Shaping a nanobody against a four-helix copper-binding protein

The starting design is a 114-residue nanobody that lies across the helices of its target, a four-helix bundle copper-binding protein from Algoriphagus.

Target: MTSLTPLKSDLCNALEQCIKDVQLLISTIKHGSDMKEFIAVAEHCLEACMACLDACESGRFDRGIMMADSAEACALCADQCESLDLPESRKCLASCKICLEELFHLLA

Starting nanobody: QVQLVESGGGLVQAEGSLRLSCLVSGDTSLAVALGWYRQAPGKQREFVARIYRSGYLLYADSVRGRFTISKDNSKKTLYLQMGSLQPEDTAVYYCRLESPYDYWGQGTQVTVSS

Residues are numbered sequentially along each chain, not by an antibody convention. The nanobody's CDR2 loop faces an acidic stretch of the target, with binder Arg50 and Arg53 forming salt bridges to target Asp79 and Asp69. CDR1 rests around target Gly64, Ala71 and Leu107, while CDR3 covers Phe104, Leu107 and Ala108 at the target's C-terminus.

All structures and changes in binding here are predictions, not measurements. Each trial mutates the incumbent, the best design so far, and is compared with it. Mutations are always in the binder, and the residues they touch belong to the target.

1. Does Tyr52→Trp/Pro100→Ile gain or lose affinity? Tyr52 lies against Glu72, Ala75 and Leu76 and hydrogen-bonds to Asp79, while Pro100 rests on Phe104, Leu107 and Ala108. Prediction: It loses a great deal. No reliable pose emerges. Tryptophan lacks tyrosine's hydroxyl and isoleucine lacks proline's backbone constraint, so either could be responsible. The starting design stays.

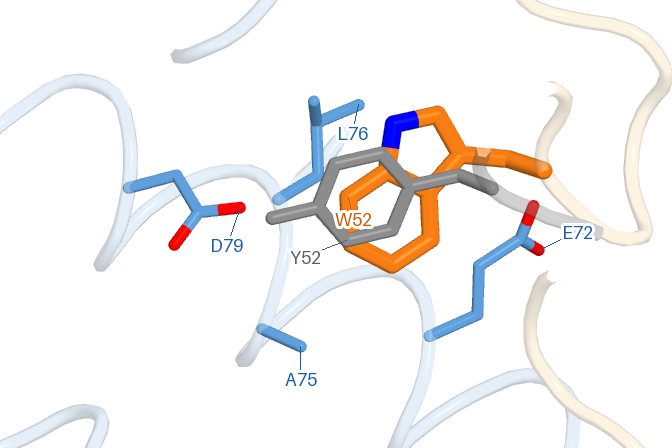
Tyr52→Trp beside target Glu72, Ala75, Leu76 and Asp79, with the old side chain gray, the new one orange and target residues blue. These views use one predicted model apiece and draw its polar contacts as dashes; the discussion ignores those that don't recur across predictions.

2. How does affinity change with Ala31→Val/Pro100→Arg? Ala31 has no lasting contact with the target, and Pro100 sits on the nonpolar patch around Phe104. Prediction: It falls sharply. The variant cannot be placed with confidence. A long, charged arginine seems a poor match for that patch, though valine could also disturb CDR1.

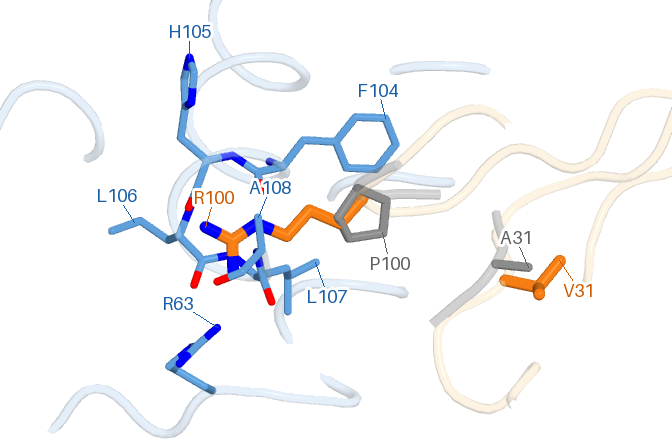
Ala31→Val/Pro100→Arg laid onto the earlier pose, with target Phe104, Leu107 and Ala108.

3. Is binding tighter, looser or the same with Ser54→Thr/Tyr56→Val? Ser54 hydrogen-bonds to Glu72. Tyr56 hydrogen-bonds to Glu37 and Gln80 and lies against Glu37, Val41 and Leu76. Prediction: Much looser. The binding position becomes uncertain. Threonine keeps a hydroxyl, whereas valine has neither tyrosine's reach nor its polar tip, making position 56 the likelier culprit.

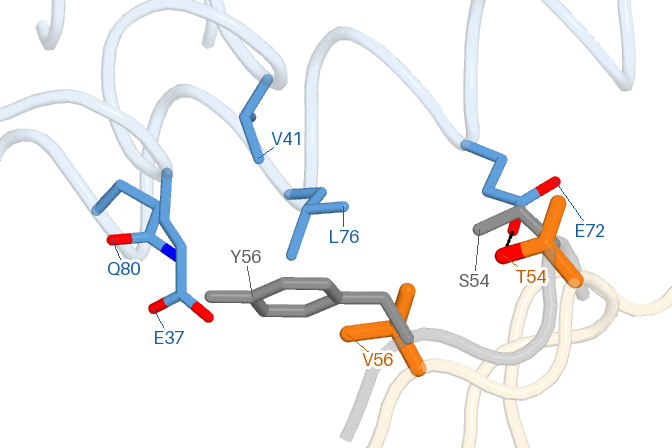
Ser54→Thr/Tyr56→Val near target Glu37, Val41, Glu72, Leu76 and Gln80.

4. What does Leu30→Tyr/Glu98→Trp do to affinity? Leu30 in CDR1 touches Gly64 and Leu107, and Glu98 in CDR3 has no steady partner. Prediction: It raises it, and the variant becomes the incumbent. Tyr30 keeps leucine's contacts and adds Ala68, while Trp98 settles against Ala75, Leu100 and Phe104. Elsewhere, binder Tyr56 stops packing against Glu37. Both new rings probably bury more nonpolar surface, but this trial cannot divide the credit.

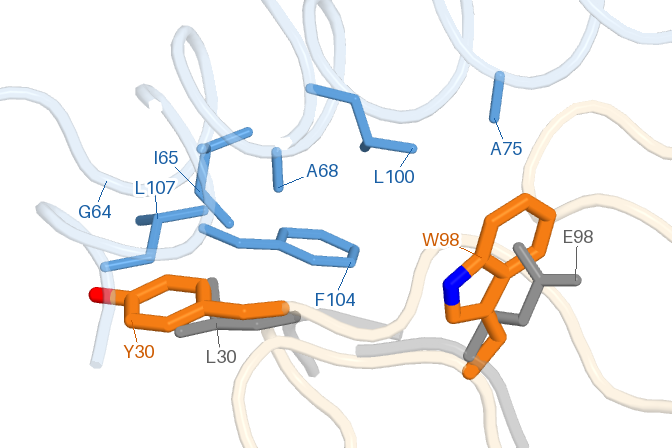
Leu30→Tyr/Glu98→Trp with target Gly64, Ala68, Ala75, Leu100, Phe104 and Leu107.

5. Should Arg53→Lys/Pro100→Met bind worse than the incumbent? Arg53 forms a salt bridge with Asp69 and leans on Ala68 and Glu72, while Pro100 covers the C-terminal patch. Prediction: Yes, far worse. No dependable complex appears, although the positive charge and the nonpolar character are both preserved. Shape may matter too: lysine lacks arginine's flat, forked tip, and methionine is much more flexible than proline.

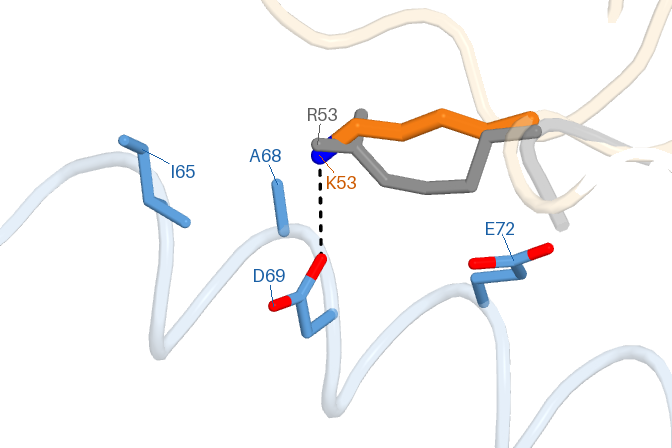
Arg53→Lys beside target Ala68, Asp69 and Glu72.

6. Is affinity gained or lost with Tyr30→Ser/Ser99→Arg? Tyr30 spans Gly64, Ala68 and Leu107, whereas Ser99 only grazes Phe104. Prediction: Much is lost. The pose is left unresolved. Serine is probably too small to cover what the ring covered, and arginine brings bulk and charge next to a hydrophobic surface.

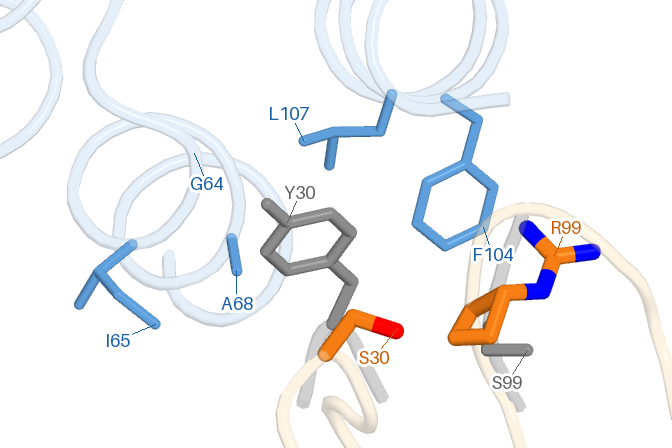
Tyr30→Ser/Ser99→Arg laid onto the earlier pose, with target Gly64, Ala68, Phe104 and Leu107.

7. Which way does affinity move with Ser99→Ile/Pro100→Met? These CDR3 neighbors both meet Phe104, the serine faintly and the proline along with Leu107 and Ala108. Prediction: Steeply down. There is no trustworthy pose to inspect. Extra hydrophobic bulk does not appear to be enough here, perhaps because the loop relies on proline to hold its shape.

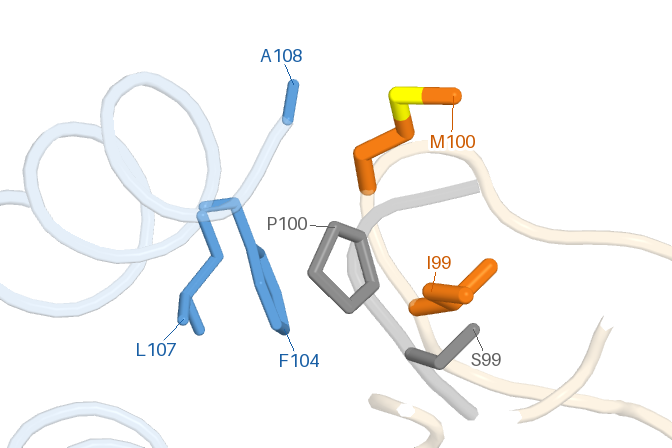
Ser99→Ile/Pro100→Met beside target Phe104, Leu107 and Ala108.

8. What is the verdict on Trp98→Gln: tighter, looser or the same? Trp98 lies against Ala75, Leu100 and Phe104. Prediction: Looser. Gln98 still reaches Phe104 but lets go of Ala75 and Leu100. This single mutation shows that the tryptophan contributes in the model, probably because its broad ring bridges nonpolar residues on two helices as a slim, polar glutamine cannot.

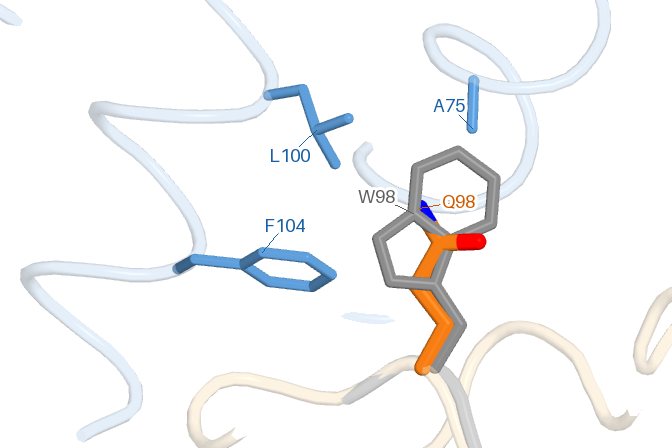
Trp98→Gln with target Ala75, Leu100 and Phe104.

9. What effect does Tyr52→Ile/Tyr56→Trp have on affinity? Both tyrosines touch Leu76. Tyr52 also meets Glu72 and Ala75 and hydrogen-bonds to Asp79, while Tyr56 hydrogen-bonds to Gln80. Prediction: It lowers it greatly. The nanobody finds no convincing position. Both hydroxyls disappear and both side chains change shape, which may spoil the fit around Leu76.

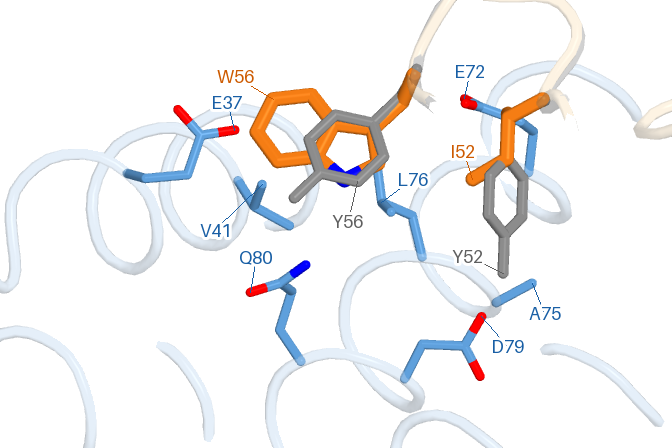
Tyr52→Ile/Tyr56→Trp laid onto the earlier pose, with target Glu72, Leu76, Asp79 and Gln80.

10. Would Tyr52→Leu/Arg53→Met be a weaker binder than the incumbent? Tyr52 hydrogen-bonds to Asp79 and Arg53 pairs with Asp69, and both lean on Glu72. Prediction: Yes, much weaker. Its placement is unreliable. Leucine and methionine can pack, but they offer carboxylates neither a hydrogen-bond donor nor an opposite charge, a plausible problem on such an acidic face.

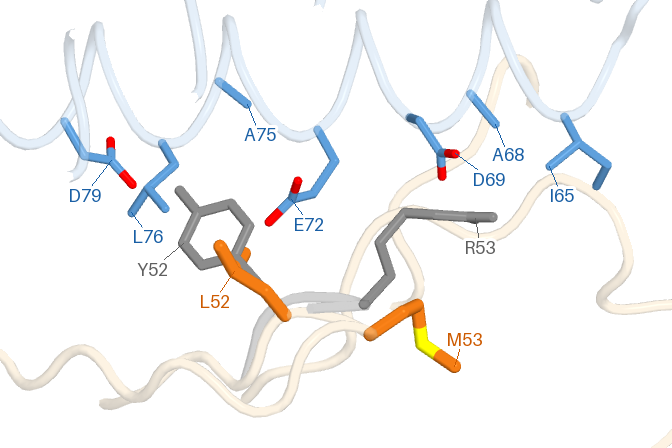
Tyr52→Leu/Arg53→Met laid onto the earlier pose, with target Asp69, Glu72, Leu76 and Asp79.

11. Does Tyr52→Phe/Arg53→Ser lose affinity or gain it? Tyr52 sets its ring on Glu72, Ala75 and Leu76 and bonds to Asp79, while Arg53 reaches Asp69. Prediction: It loses heavily. No clear binding mode emerges. Keeping a ring at 52 is not enough in this pairing, though the missing hydroxyl cannot be separated from the missing arginine.

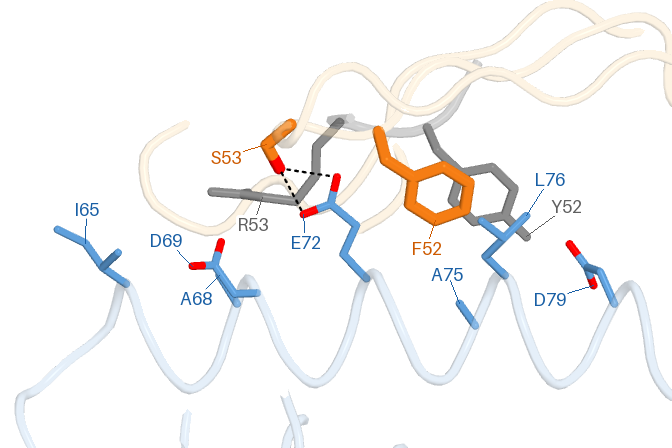
Tyr52→Phe/Arg53→Ser near target Asp69, Glu72, Ala75, Leu76 and Asp79.

12. How does affinity respond to Tyr30→Phe/Tyr56→Leu? Tyr30 covers Gly64, Ala68 and Leu107, and Tyr56 touches Leu76 and hydrogen-bonds to Gln80. Prediction: It drops a long way. The complex cannot be modelled with confidence. Phenylalanine retains the ring at 30, where no hydrogen bond to the target is seen, so suspicion falls more on losing the ring and hydroxyl at 56.

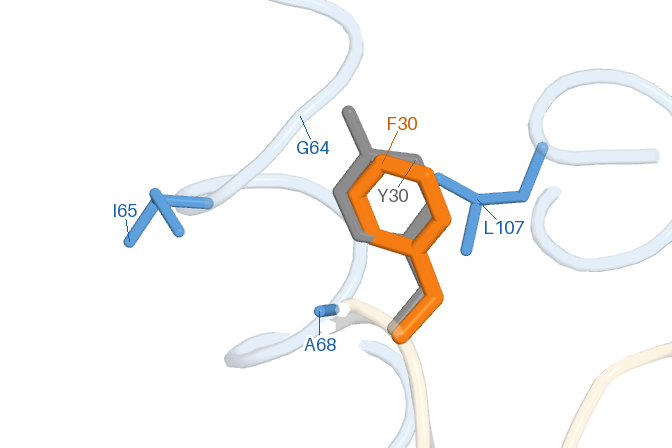
Tyr30→Phe beside target Gly64, Ala68 and Leu107.

13. Tighter, looser or the same for Val32→Ile/Pro100→Arg? Val32 sits among Ala71, Glu72 and Phe104, and Pro100 on Phe104, Leu107 and Ala108. Prediction: Far looser. Ile32 keeps valine's partners, but Arg100 misses Leu107, and binder Tyr101 comes off Ala108. Binder Ser54 gains a backbone hydrogen bond to Glu72. The lost contacts cluster around CDR3, which suggests the arginine is at fault.

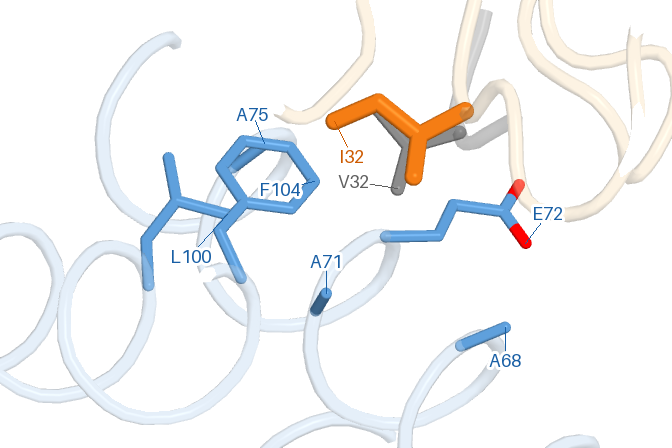
Val32→Ile with target Ala71, Glu72 and Phe104.

14. What does Arg50→Ser do to affinity? Arg50 in CDR2 forms a salt bridge with Asp79. Prediction: It lowers it sharply. Ser50 hydrogen-bonds to Asp79, but the pose shifts. Binder Tyr37 and Phe47 now meet Asp79, and Ser54 gains a backbone hydrogen bond to Glu72. Meanwhile Tyr30 leaves Gly64, Arg53 stops packing on Glu72 and Pro100 leaves Ala108. Arginine's charge and length seem to keep the whole interface in register.

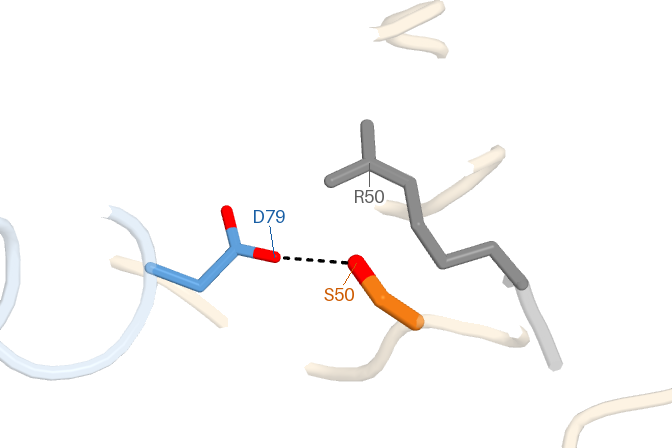
Arg50→Ser beside target Asp79.

15. Should Ser29→Ile/Val32→Arg bind less well than the incumbent? Ser29 just brushes Ile65 and Ala68, while Val32 nestles against Ala71, Glu72 and Phe104. Prediction: Yes, far less well. No credible pose is found. Arginine might pair with Glu72 in principle, but it is probably too long and polar for valine's niche. Ile29 may share the blame.

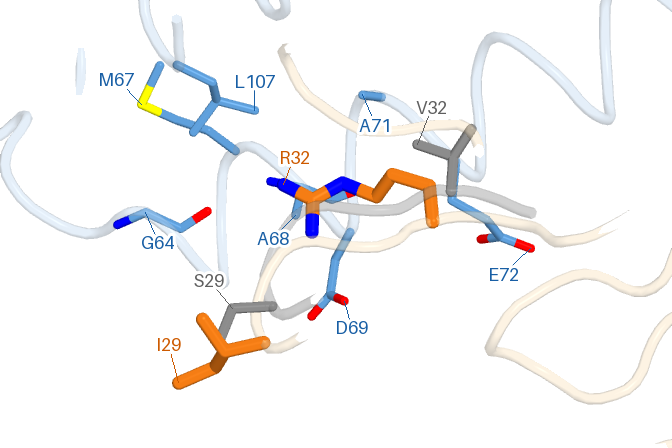
Ser29→Ile/Val32→Arg laid onto the earlier pose, with target Ala68, Ala71 and Glu72.

16. Does Arg53→Tyr bring a gain or a loss in affinity? Arg53 runs along Ala68 and Glu72 and pairs with Asp69. Prediction: A large loss. This mutation alone leaves the pose in doubt. Tyrosine can pack and donate a hydrogen bond, but it is neutral and stiffer, so the site probably depends on arginine's charge and shape.

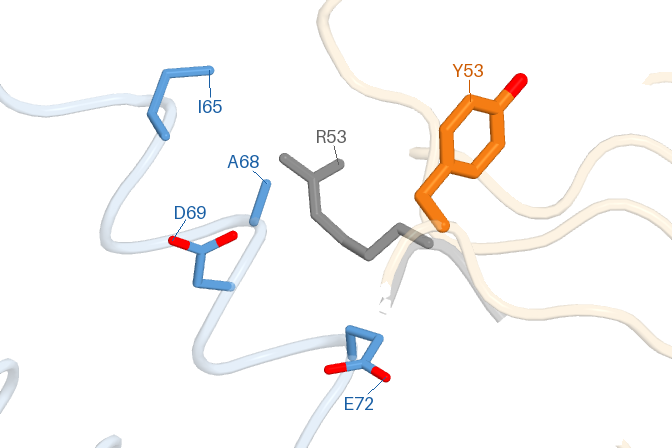
Arg53→Tyr laid onto the earlier pose, with target Ala68, Asp69 and Glu72.

17. What happens to affinity with Ser54→Ile/Leu58→Tyr? Ser54 hydrogen-bonds to Glu72, and Leu58 rests against Asp79. Prediction: It rises, making this the incumbent. Ile54 packs on Glu72 and bonds to it through the binder's backbone. Tyr58 still touches Asp79 and adds a hydrogen bond to that residue's backbone. Binder Tyr52 trades packing on Glu72 for Asp79 and bonds to Leu76's backbone, while Arg53 leaves Ala68 and gains a backbone hydrogen bond to Glu72. CDR2 seems better seated, though neither mutation can be credited alone.

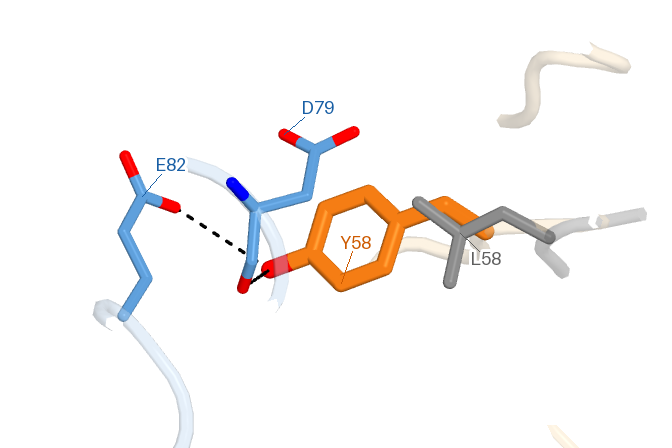
Leu58→Tyr beside target Asp79 and Glu82.

18. Is binding tighter, looser or the same with Val32→Ile by itself? Val32 touches Ala71, Glu72 and Phe104. Prediction: Tighter, and the mutation is kept. Ile32 has the same partners, so the contacts alone do not explain the gain, but its extra carbon may fill the space more snugly. This supports blaming Arg100 in trial 13, although the incumbent has changed since then.

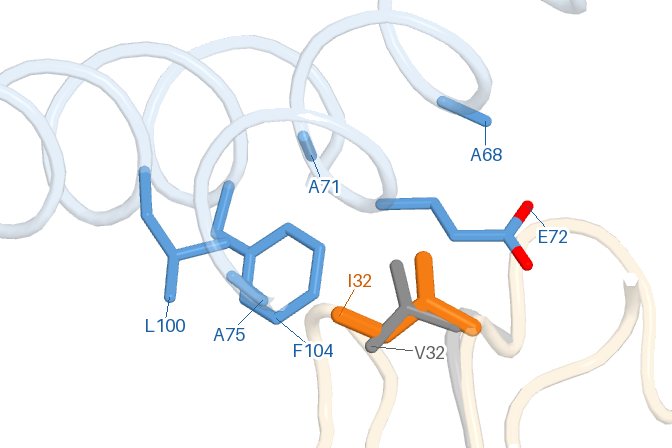
Val32→Ile among target Ala71, Glu72 and Phe104.

The best design overall carries Leu30→Tyr/Val32→Ile/Ser54→Ile/Leu58→Tyr/Glu98→Trp. It is predicted to bind far better than the starting nanobody, and its interface is modelled with confidence.

Final nanobody: QVQLVESGGGLVQAEGSLRLSCLVSGDTSYAIALGWYRQAPGKQREFVARIYRIGYLYYADSVRGRFTISKDNSKKTLYLQMGSLQPEDTAVYYCRLWSPYDYWGQGTQVTVSS

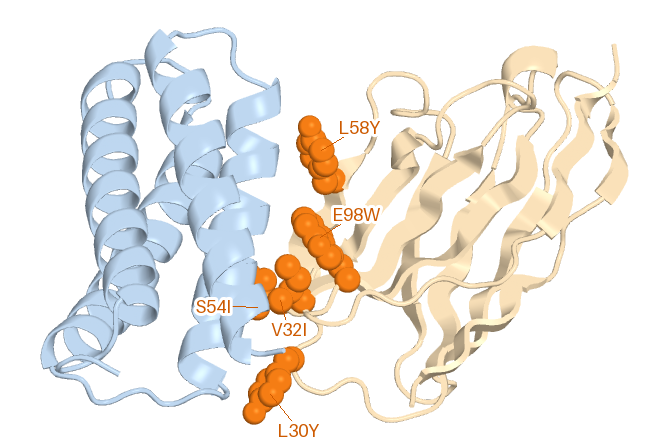
The whole final complex, with the target pale blue, the binder pale orange and the side chains that differ from the start as orange spheres.

So what does this target want? On its acidic face, the predictions favor arginine at binder positions 50 and 53. In the final model, Arg50 pairs with target Asp79, and Arg53 with Asp69 and Glu72. Binder tyrosines at 52, 56 and 58 cover the surface around target Leu76 and Asp79, with Tyr52 and Tyr58 also supplying hydrogen bonds. Position 54 can be nonpolar, since Ile54 packs on target Glu72 while its backbone makes the polar contact.

On the hydrophobic face, the predictions favor close-fitting bulk: binder Trp98 across target Ala75, Leu100 and Phe104, Ile32 between Ala71 and Phe104, and Tyr30 over Gly64, Ala68 and Leu107. Binder Pro100 and Tyr101 cover the target's C-terminus.

The clearest things to avoid, each predicted to weaken binding on its own, are serine at binder position 50, tyrosine at 53 and glutamine at 98. Every variant that replaces Tyr52, Tyr56 or Pro100 also fares far worse, as do those placing arginine at 32 or 99, though all of these carry a second mutation. The predictions favor keeping the arginines, tyrosines and proline in place while adding packing around them.